The target was an ACB domain-containing protein from leotiomyceta, possibly a single domain of it.

Target sequence: MVAQSAEFTKATEESKKLKSKPNNDQLLKLYALYKIGTGEDFSKATAPGMFDMTGKAKYNAWKAEVEKGTKPEDAQKEYVKFVEELKSSLGFNA

Starting minibinder: PNQSAVLERVKNLLEELEELLEEGDEENDEIIEEILRELFELLLYLSVFLEGEEEENIEAYEEYDKLYEKFMEKQYKRKYKNQ

Folding the sequences together gives this model.
């Protein structure tokens, strides 16, 4: 079990308040960092079905971040940083 | 964006996609591909942020998957019919 920092928790709430919709790469980055940041175990992930296209994208993004060796604490910090960048580029509804 | 607005857009696009696939015209392939790309973006957004309303989302994902498969099967058949 991985403790979530206050900054990470705040960032997960703020990511839902962006004025513009993130593009696919941005969404997948948020997803992968969130899965690792919350301590989800990729070795127990269920592979998506053949035609589950969004599930494939999510699975592959999570897998790639795991293969980089990203640790939960670092994923939380990267998530916070990335949400601040998205607030600047996409706008934010405080 | 509002989840209800996103899901309504998804349902409208799925309906349009199904109509275009029933027509079967190759002229529609570019429009179909555009619709499939928009649907993917919207459904990915729903799946990343909006997990709490899974029933309606699940139906939309399943319909998208079915219609995507239908389009891919048509493209495959056209490719091998011309061989």
């Amino acid at each position: 079990m991985v403790a979530q920092s206050a900054e990470f928790t705040k960032a997960t709430e703020e990511s839902k308040k962006l004025k513009s919709k993130p593009n696919n790469d941005q969404l997948l980055k948020l997803y992968a960092l969130y899965k690792i940041g919350t301590g989800e175990d990729f070795s127990k992930a269920t592979a998506p079905g053949m035609f589950d296209m969004t599930g494939k994208a999510k699975y592959n993004a999570w897998k790639a971040e795991v293969e980089k060796g990203t640790k939960p604490e670092d994923a939380q910090k990267e998530y916070v940083k990335f949400v601040e960048e998205l607030k600047s580029s996409l706008g934010f509804n405080a | 964006p509002n989840q209800s607005a996103v899901l309504e857009r998804v349902k409208n696009l799925l309906e349009e996609l199904e109509e275009l696939l029933e027509e079967g015209d190759e002229e529609n392939d570019e429009i179909i591909e555009e619709i499939l790309r928009e649907l993917f973006e919207l459904l990915l957004y729903l799946s990343v942020f909006l997990e709490g309303e899974e029933e309606e989302n699940i139906e939309a994902y399943e319909e998208y998957d079915k219609l995507y498969e239908k389009f891919m099967e048509k493209q495959y058949k056209r490719k091998y019919k011309n061989q």

All structures and binding outcomes here were computed, not measured.

## Round 1: Phe40 to Leu, Tyr68 to Val

In the binder's second helix, Phe40 lay against target Asn24, Met53, Thr54 and Ala57, while Tyr68 in the third helix touched target Phe51 and Met53. Changing them to Leu and Val impaired predicted binding relative to the starting design, the first reference. Leu40 kept only Met53 and Thr54, and Val68 only Met53. The smaller side chains probably covered too little surface, though their effects could not be separated here.

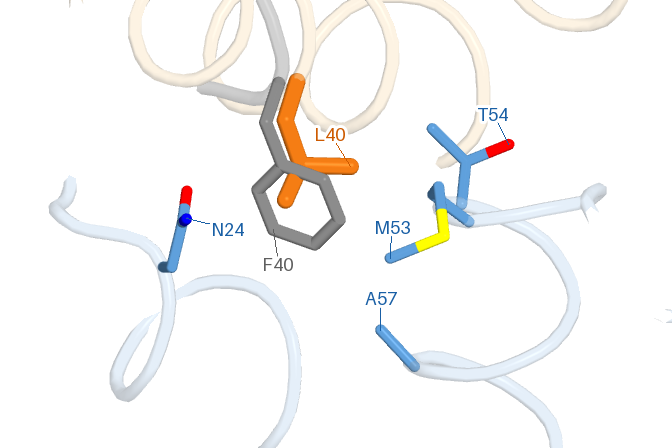
Phe40 to Leu near target Asn24, Met53, Thr54 and Ala57, with the old side chain gray, the new one orange and target residues blue. Throughout, dashed lines are the polar contacts of just the one model drawn; the description keeps to bonds found in a majority of the models.

## Round 2: Leu44 to Tyr, Glu69 to Gln

Binder Leu44, in helix 2, nestled among target Asn24, Leu27, Leu28, Thr54 and Lys58, and Glu69, in helix 3, touched target Phe51. The binder carrying Tyr44 and Gln69 fell far short of the reference in predicted binding. It could not be placed reliably on the target. I suspected that tyrosine was too bulky for the leucine's site, but Gln69 may have contributed.

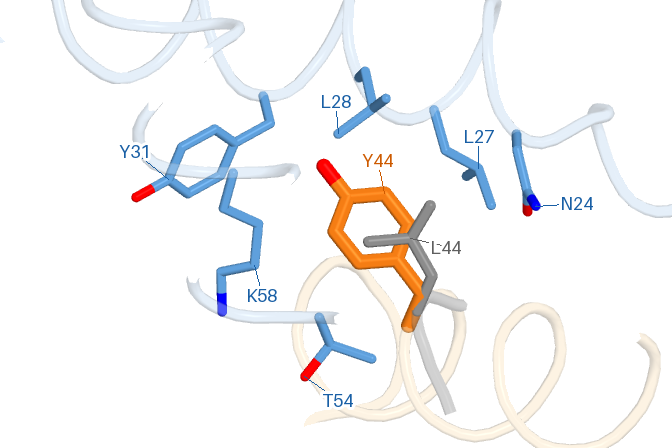
Leu44 to Tyr, with target Asn24, Leu27, Leu28, Tyr31, Thr54 and Lys58.

## Round 3: Tyr68 to Phe

This mutation removed the hydroxyl from the binder ring that rested on target Phe51 and Met53. The variant was predicted to associate about as readily as the reference, and Tyr68 stayed. Phenylalanine touched the same residues, suggesting that the hydroxyl added little on this greasy patch.

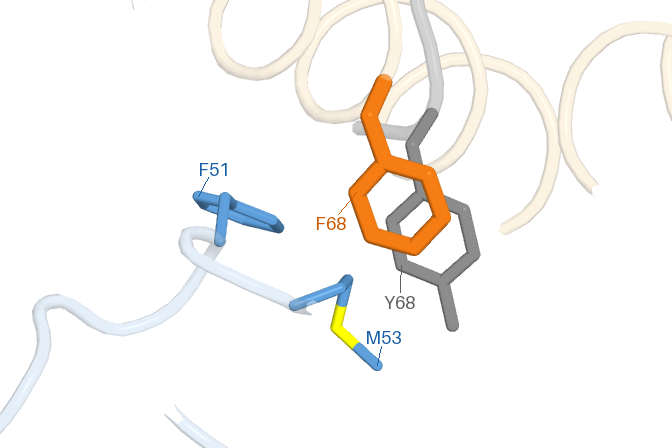
Tyr68 to Phe beside target Phe51 and Met53.

## Round 4: Phe40 to Leu

Binder Phe40, which spanned target Asn24, Met53, Thr54 and Ala57, was now changed alone. According to the prediction, the leucine variant bound worse than the reference. Asn24 and Ala57 again dropped out of reach, and a new hydrogen bond from binder Ser47 to target Lys58 did not compensate. Leucine is hydrophobic too, so the ring's breadth was probably what counted.

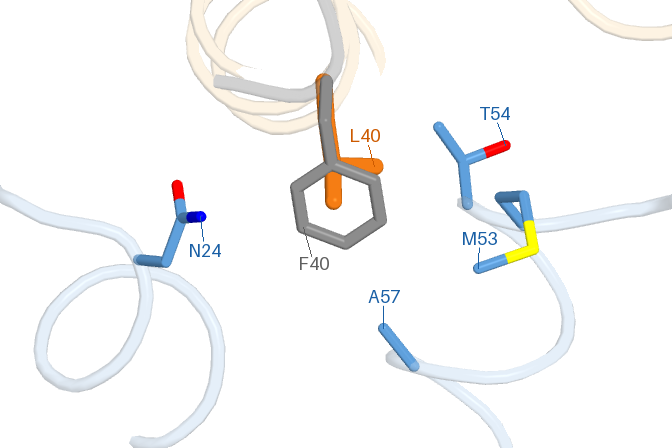
Phe40 to Leu, with target Asn24, Met53, Thr54 and Ala57.

## Round 5: Asp65 to Glu

Binder Asp65, in helix 3, touched target Phe51 and sat near the similarly charged target Asp52. Lengthening it to glutamate improved predicted binding, and this became the reference. Glu65 kept the Phe51 contact, the close approach of negative charges disappeared in this model, and binder Met72 reached Phe51 too. The extra methylene may have let the side chain settle more comfortably. Charge relief was a less secure explanation, since Glu65 lay near Asp52 in later models.

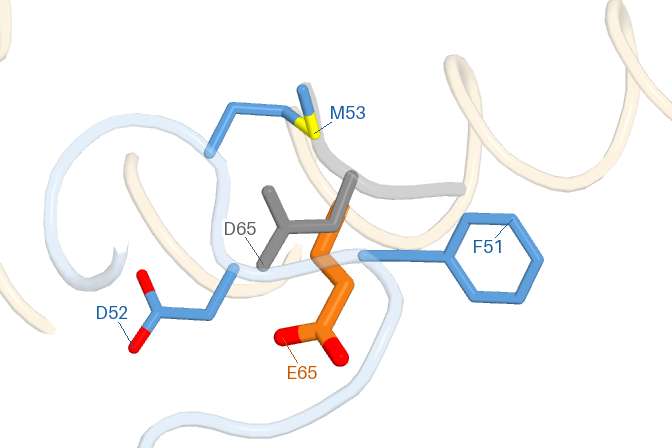
Asp65 to Glu near target Phe51, Asp52 and Met53.

## Round 6: Lys77 to Arg

Binder Lys77, in helix 3, had no lasting contact with the target. The binder with arginine there matched the reference in predicted binding, so the mutation was not kept. Arg77 also stayed clear of the target, and exchanging positive residues away from the interface presumably changed little.

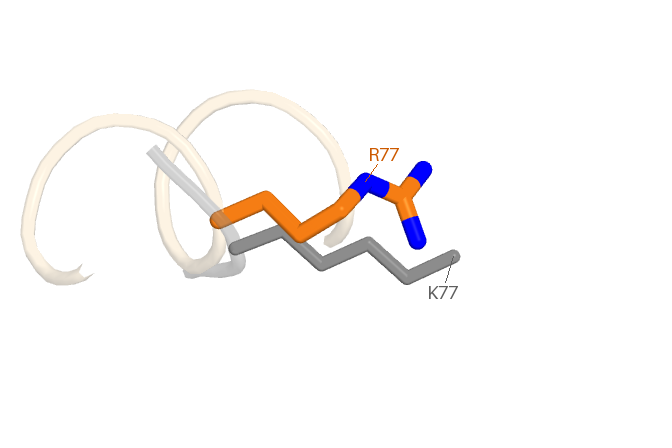
Lys77 to Arg, with no target residue close enough to draw.

## Round 7: Pro1 to Glu, Tyr68 to Gln

The binder's N-terminal Pro1 leaned on target Lys21, and Tyr68 on target Phe51 and Met53. With Glu1 and Gln68, the modelled binder associated less readily than the reference. Glu1 formed no stable contact, despite a charge that might have suited Lys21, and Gln68 lost Phe51. Binder Tyr61 gained hydrogen bonds to target Asp52 and the Met53 backbone, but these apparently did not offset the lost packing. Either mutation could have been responsible.

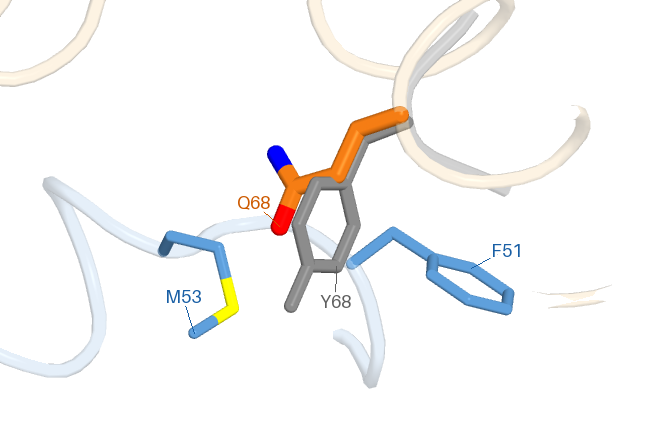
Tyr68 to Gln beside target Phe51 and Met53.

## Round 8: Glu41 to Ser, Phe49 to Ile

Both binder positions were in helix 2, where Glu41 only grazed target Lys21, Asn24 and Leu27, and Phe49 met target Ser15, Lys16, Leu27 and Leu30. The Ser41 and Ile49 variant was predicted to bind better than the reference and replaced it. Ser41 hydrogen-bonded to Lys21 and Asn24, while Ile49 kept the old contacts except Leu30. A short polar side chain plausibly fitted that polar spot better than glutamate, though neither mutation was tested alone.

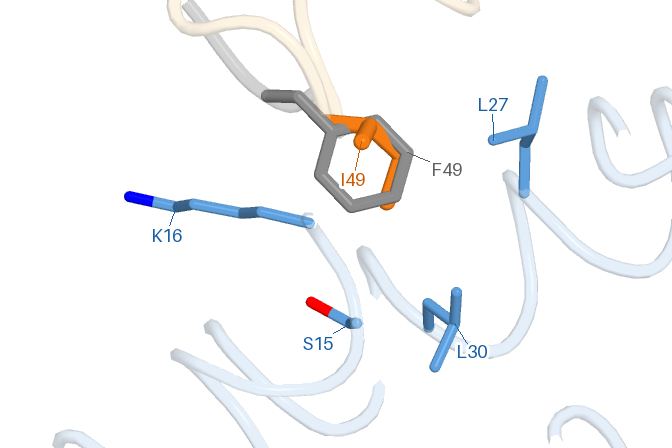
Phe49 to Ile, with target Ser15, Lys16, Leu27 and Leu30.

## Round 9: Ile49 to Leu, Glu69 to Gly

Binder Ile49 touched target Ser15, Lys16 and Leu27, and Glu69 rested on target Phe51. Substituting Leu and Gly did not appreciably move predicted binding, and the reference stood. Leu49 traded Lys16 for target Pro22 and Leu30, while Gly69 hardly reached Phe51. Either both positions were tolerant, or a gain at one masked a loss at the other.

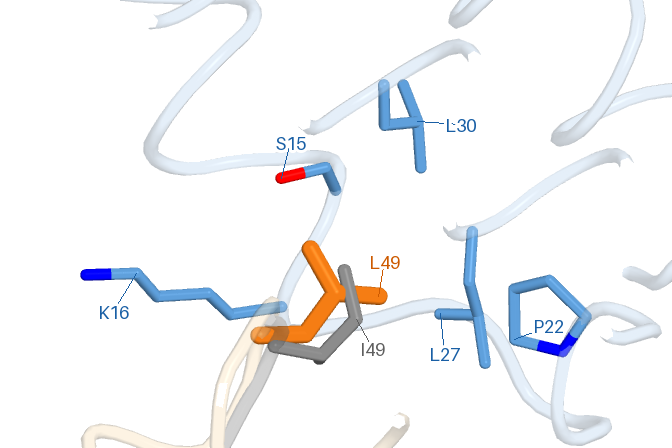
Ile49 to Leu, with target Ser15, Lys16, Pro22, Leu27 and Leu30.

## Round 10: Glu65 to Lys, Tyr68 to Phe

In the current reference, binder Glu65 lay against target Phe51 and Asp52, close to the latter's negative charge, and Tyr68 touched Phe51 and Met53. The binder carrying Lys65 and Phe68 was computed to bind about as well, and neither was adopted. Both kept their predecessors' packing, but Lys65 made no salt bridge to Asp52. Since Phe68 alone had been neutral, reach perhaps mattered more than charge at position 65.

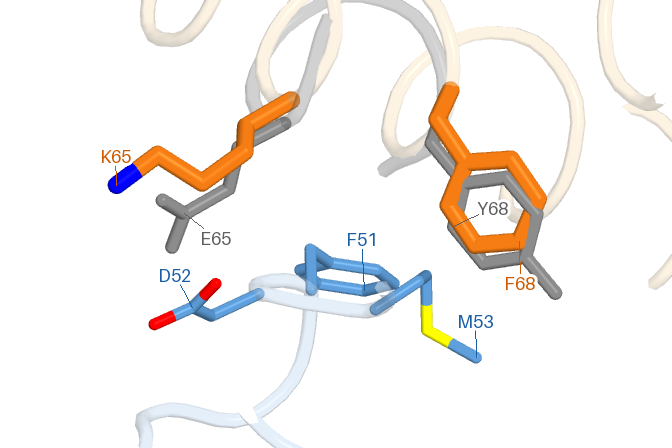
Glu65 to Lys and Tyr68 to Phe, with target Phe51, Asp52 and Met53.

## Round 11: Glu69 to Asn, Gln75 to Ile

In binder helix 3, Glu69 touched target Phe51, whereas Gln75 had no regular partner on the target. With Asn69 and Ile75, the binder was predicted to associate more readily and became the reference. Asn69 still touched Phe51, and Ile75 remained off the interface. Elsewhere, binder Glu51 gained packing on target Tyr34 and a salt bridge to target Lys35, while binder Ile49 drew away from its partners. The binder may have shifted slightly, but contacts at the mutated positions did not explain the gain.

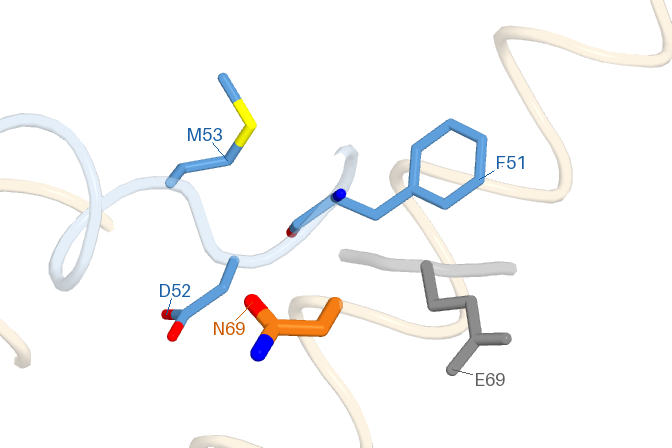
Glu69 to Asn near target Phe51, Asp52 and Met53, with the old binder laid onto the new pose.

## Round 12: Phe40 to Leu, Leu43 to Lys

Binder Phe40 covered target Asn24, Met53, Thr54 and Ala57, and its helix 2 neighbour Leu43 just brushed Thr54. According to the prediction, the Leu40 and Lys43 variant bound far worse than the reference. Leu40 shed the same contacts as before, and Lys43 packed against Thr54. Salt bridges from binder Glu51 to target Lys35 and binder Glu53 to target Lys16 vanished. Lysine may have compounded the cost of Leu40, although the reference had changed since that mutation was tried alone.

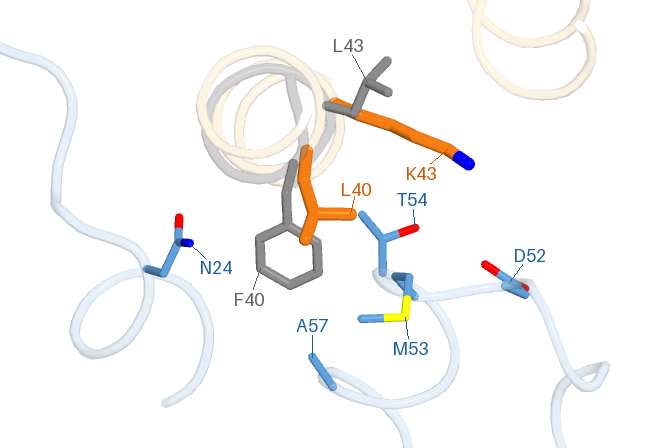
Phe40 to Leu and Leu43 to Lys, with target Asn24, Asp52, Met53, Thr54 and Ala57.

## Round 13: Pro1 to Trp

Binder Pro1 was resting against target Lys21. Putting tryptophan there weakened predicted binding, so proline stayed. Trp1 touched the same lysine and gained no other partner for all its size. The contacts offered no clear reason for the drop.

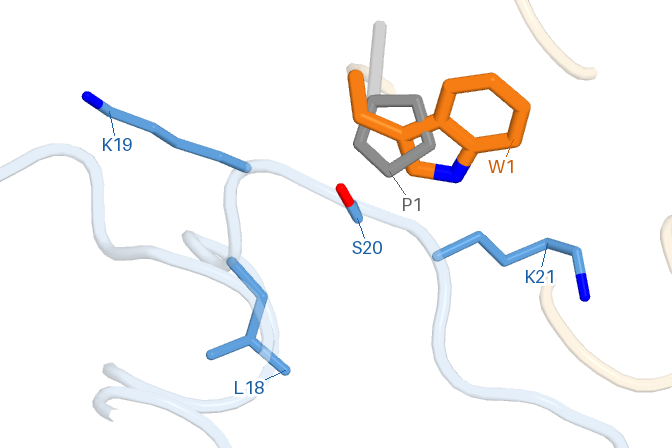
Pro1 to Trp near target Leu18, Lys19, Ser20 and Lys21.

## Round 14: Leu44 to Pro, Ile49 to Phe

Binder Leu44 filled the site formed by target Asn24, Leu27, Leu28, Thr54 and Lys58, while Ile49 by now only skimmed target Lys16. The binder carrying Pro44 and Phe49 badly underperformed the reference in predicted binding. No trustworthy bound arrangement emerged. Proline was the likelier cause, since it disrupts helical hydrogen bonding and lacks leucine's reach, whereas earlier designs had accommodated Phe49.

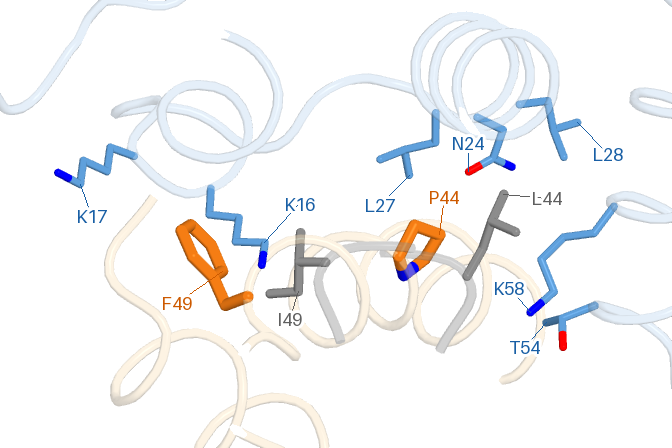
Leu44 to Pro and Ile49 to Phe, laid onto the earlier design's pose, with target Lys16, Lys17, Asn24, Leu27, Leu28, Thr54 and Lys58.

## Round 15: Tyr45 to Asp, Glu51 to Pro

Binder Tyr45, in helix 2, lay across target Lys21, Pro22 and Leu27. Binder Glu51, in the following loop, touched target Tyr34 and paired with Lys35. The Asp45 and Pro51 variant was predicted to associate far less readily than the reference. Asp45 retained only Lys21, Pro51 made no consistent contact, and binder Glu53 lost its salt bridge to target Lys16. Losing aromatic packing and charge pairs together probably explained the size of the drop.

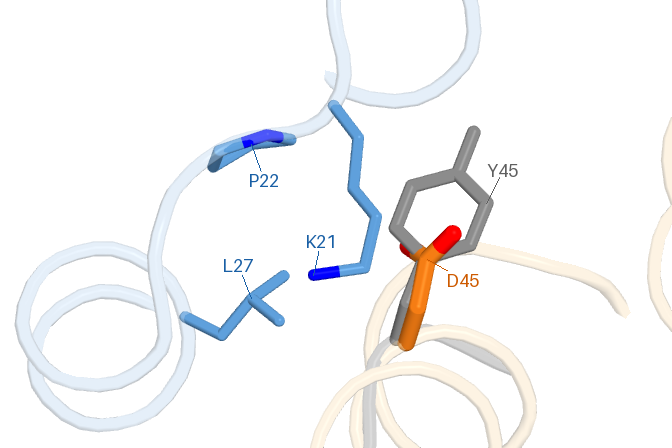
Tyr45 to Asp, with target Lys21, Pro22 and Leu27.

## Round 16: Ser41 to Asn, Glu51 to Phe

Binder Ser41 hydrogen-bonded to target Lys21 and Asn24, and binder Glu51 engaged target Tyr34 and Lys35. The variant with Asn41 and Phe51 was predicted to bind worse than the reference. Asn41 preserved the hydrogen bonds. The binder's new Phe51 packed on target Tyr31 and Tyr34 and made a backbone hydrogen bond to target Lys16, but could not form the Lys35 salt bridge. That loss may have outweighed the added packing, though Asn41 could have contributed.

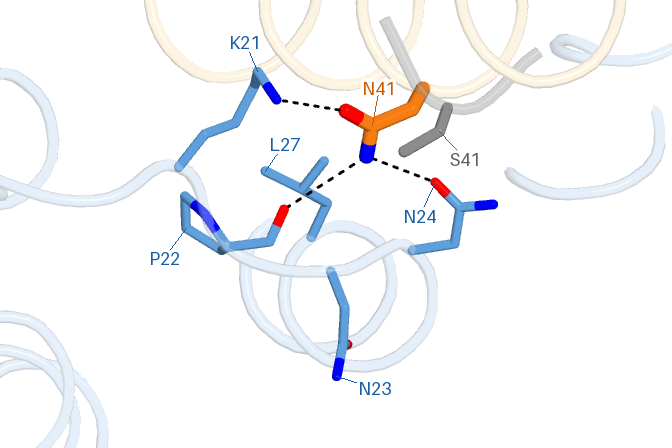
Ser41 to Asn, with target Lys21, Pro22, Asn23, Asn24 and Leu27.

## The final design

The best design came from round 11 and carried Glu41 to Ser, Phe49 to Ile, Asp65 to Glu, Glu69 to Asn and Gln75 to Ile. It was predicted to bind far better than the start, with a confidently modelled interface.

Final sequence: PNQSAVLERVKNLLEELEELLEEGDEENDEIIEEILRELFSLLLYLSVILEGEEEENIEAYEEYEKLYNKFMEKIYKRKYKNQ

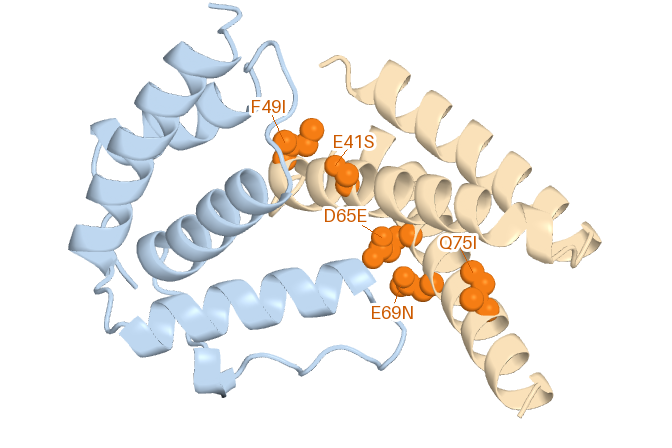
The final complex, with the target pale blue, the binder pale orange and side chains that differ from the start as orange spheres.

The predictions favored a hydrophobic core on binder helix 2: a broad ring at 40 against target Met53, Thr54 and Ala57, leucine at 44 against target Leu27 and Leu28, and tyrosine at 45 over target Pro22 and Leu27. On helix 3, they favored Tyr or Phe at 68 by target Met53, and glutamate over aspartate at 65, with lysine apparently tolerated. Binder Asn69, Met72, Glu73 and Tyr76 completed the cover over target Phe51 and Met53.

Around that core, the best model had a small hydrogen-bonding residue at binder 41 for target Lys21 and Asn24, and glutamates at binder 51 and 53 for target Lys35 and Lys16. Binder positions 49, 69 and 77 looked more forgiving.

The predictions argued directly against leucine at binder 40 and tryptophan at 1. Paired mutations also cautioned against tyrosine or proline at 44, lysine at 43, removing the rings at 45 or 68, and giving up the negative charge at 51.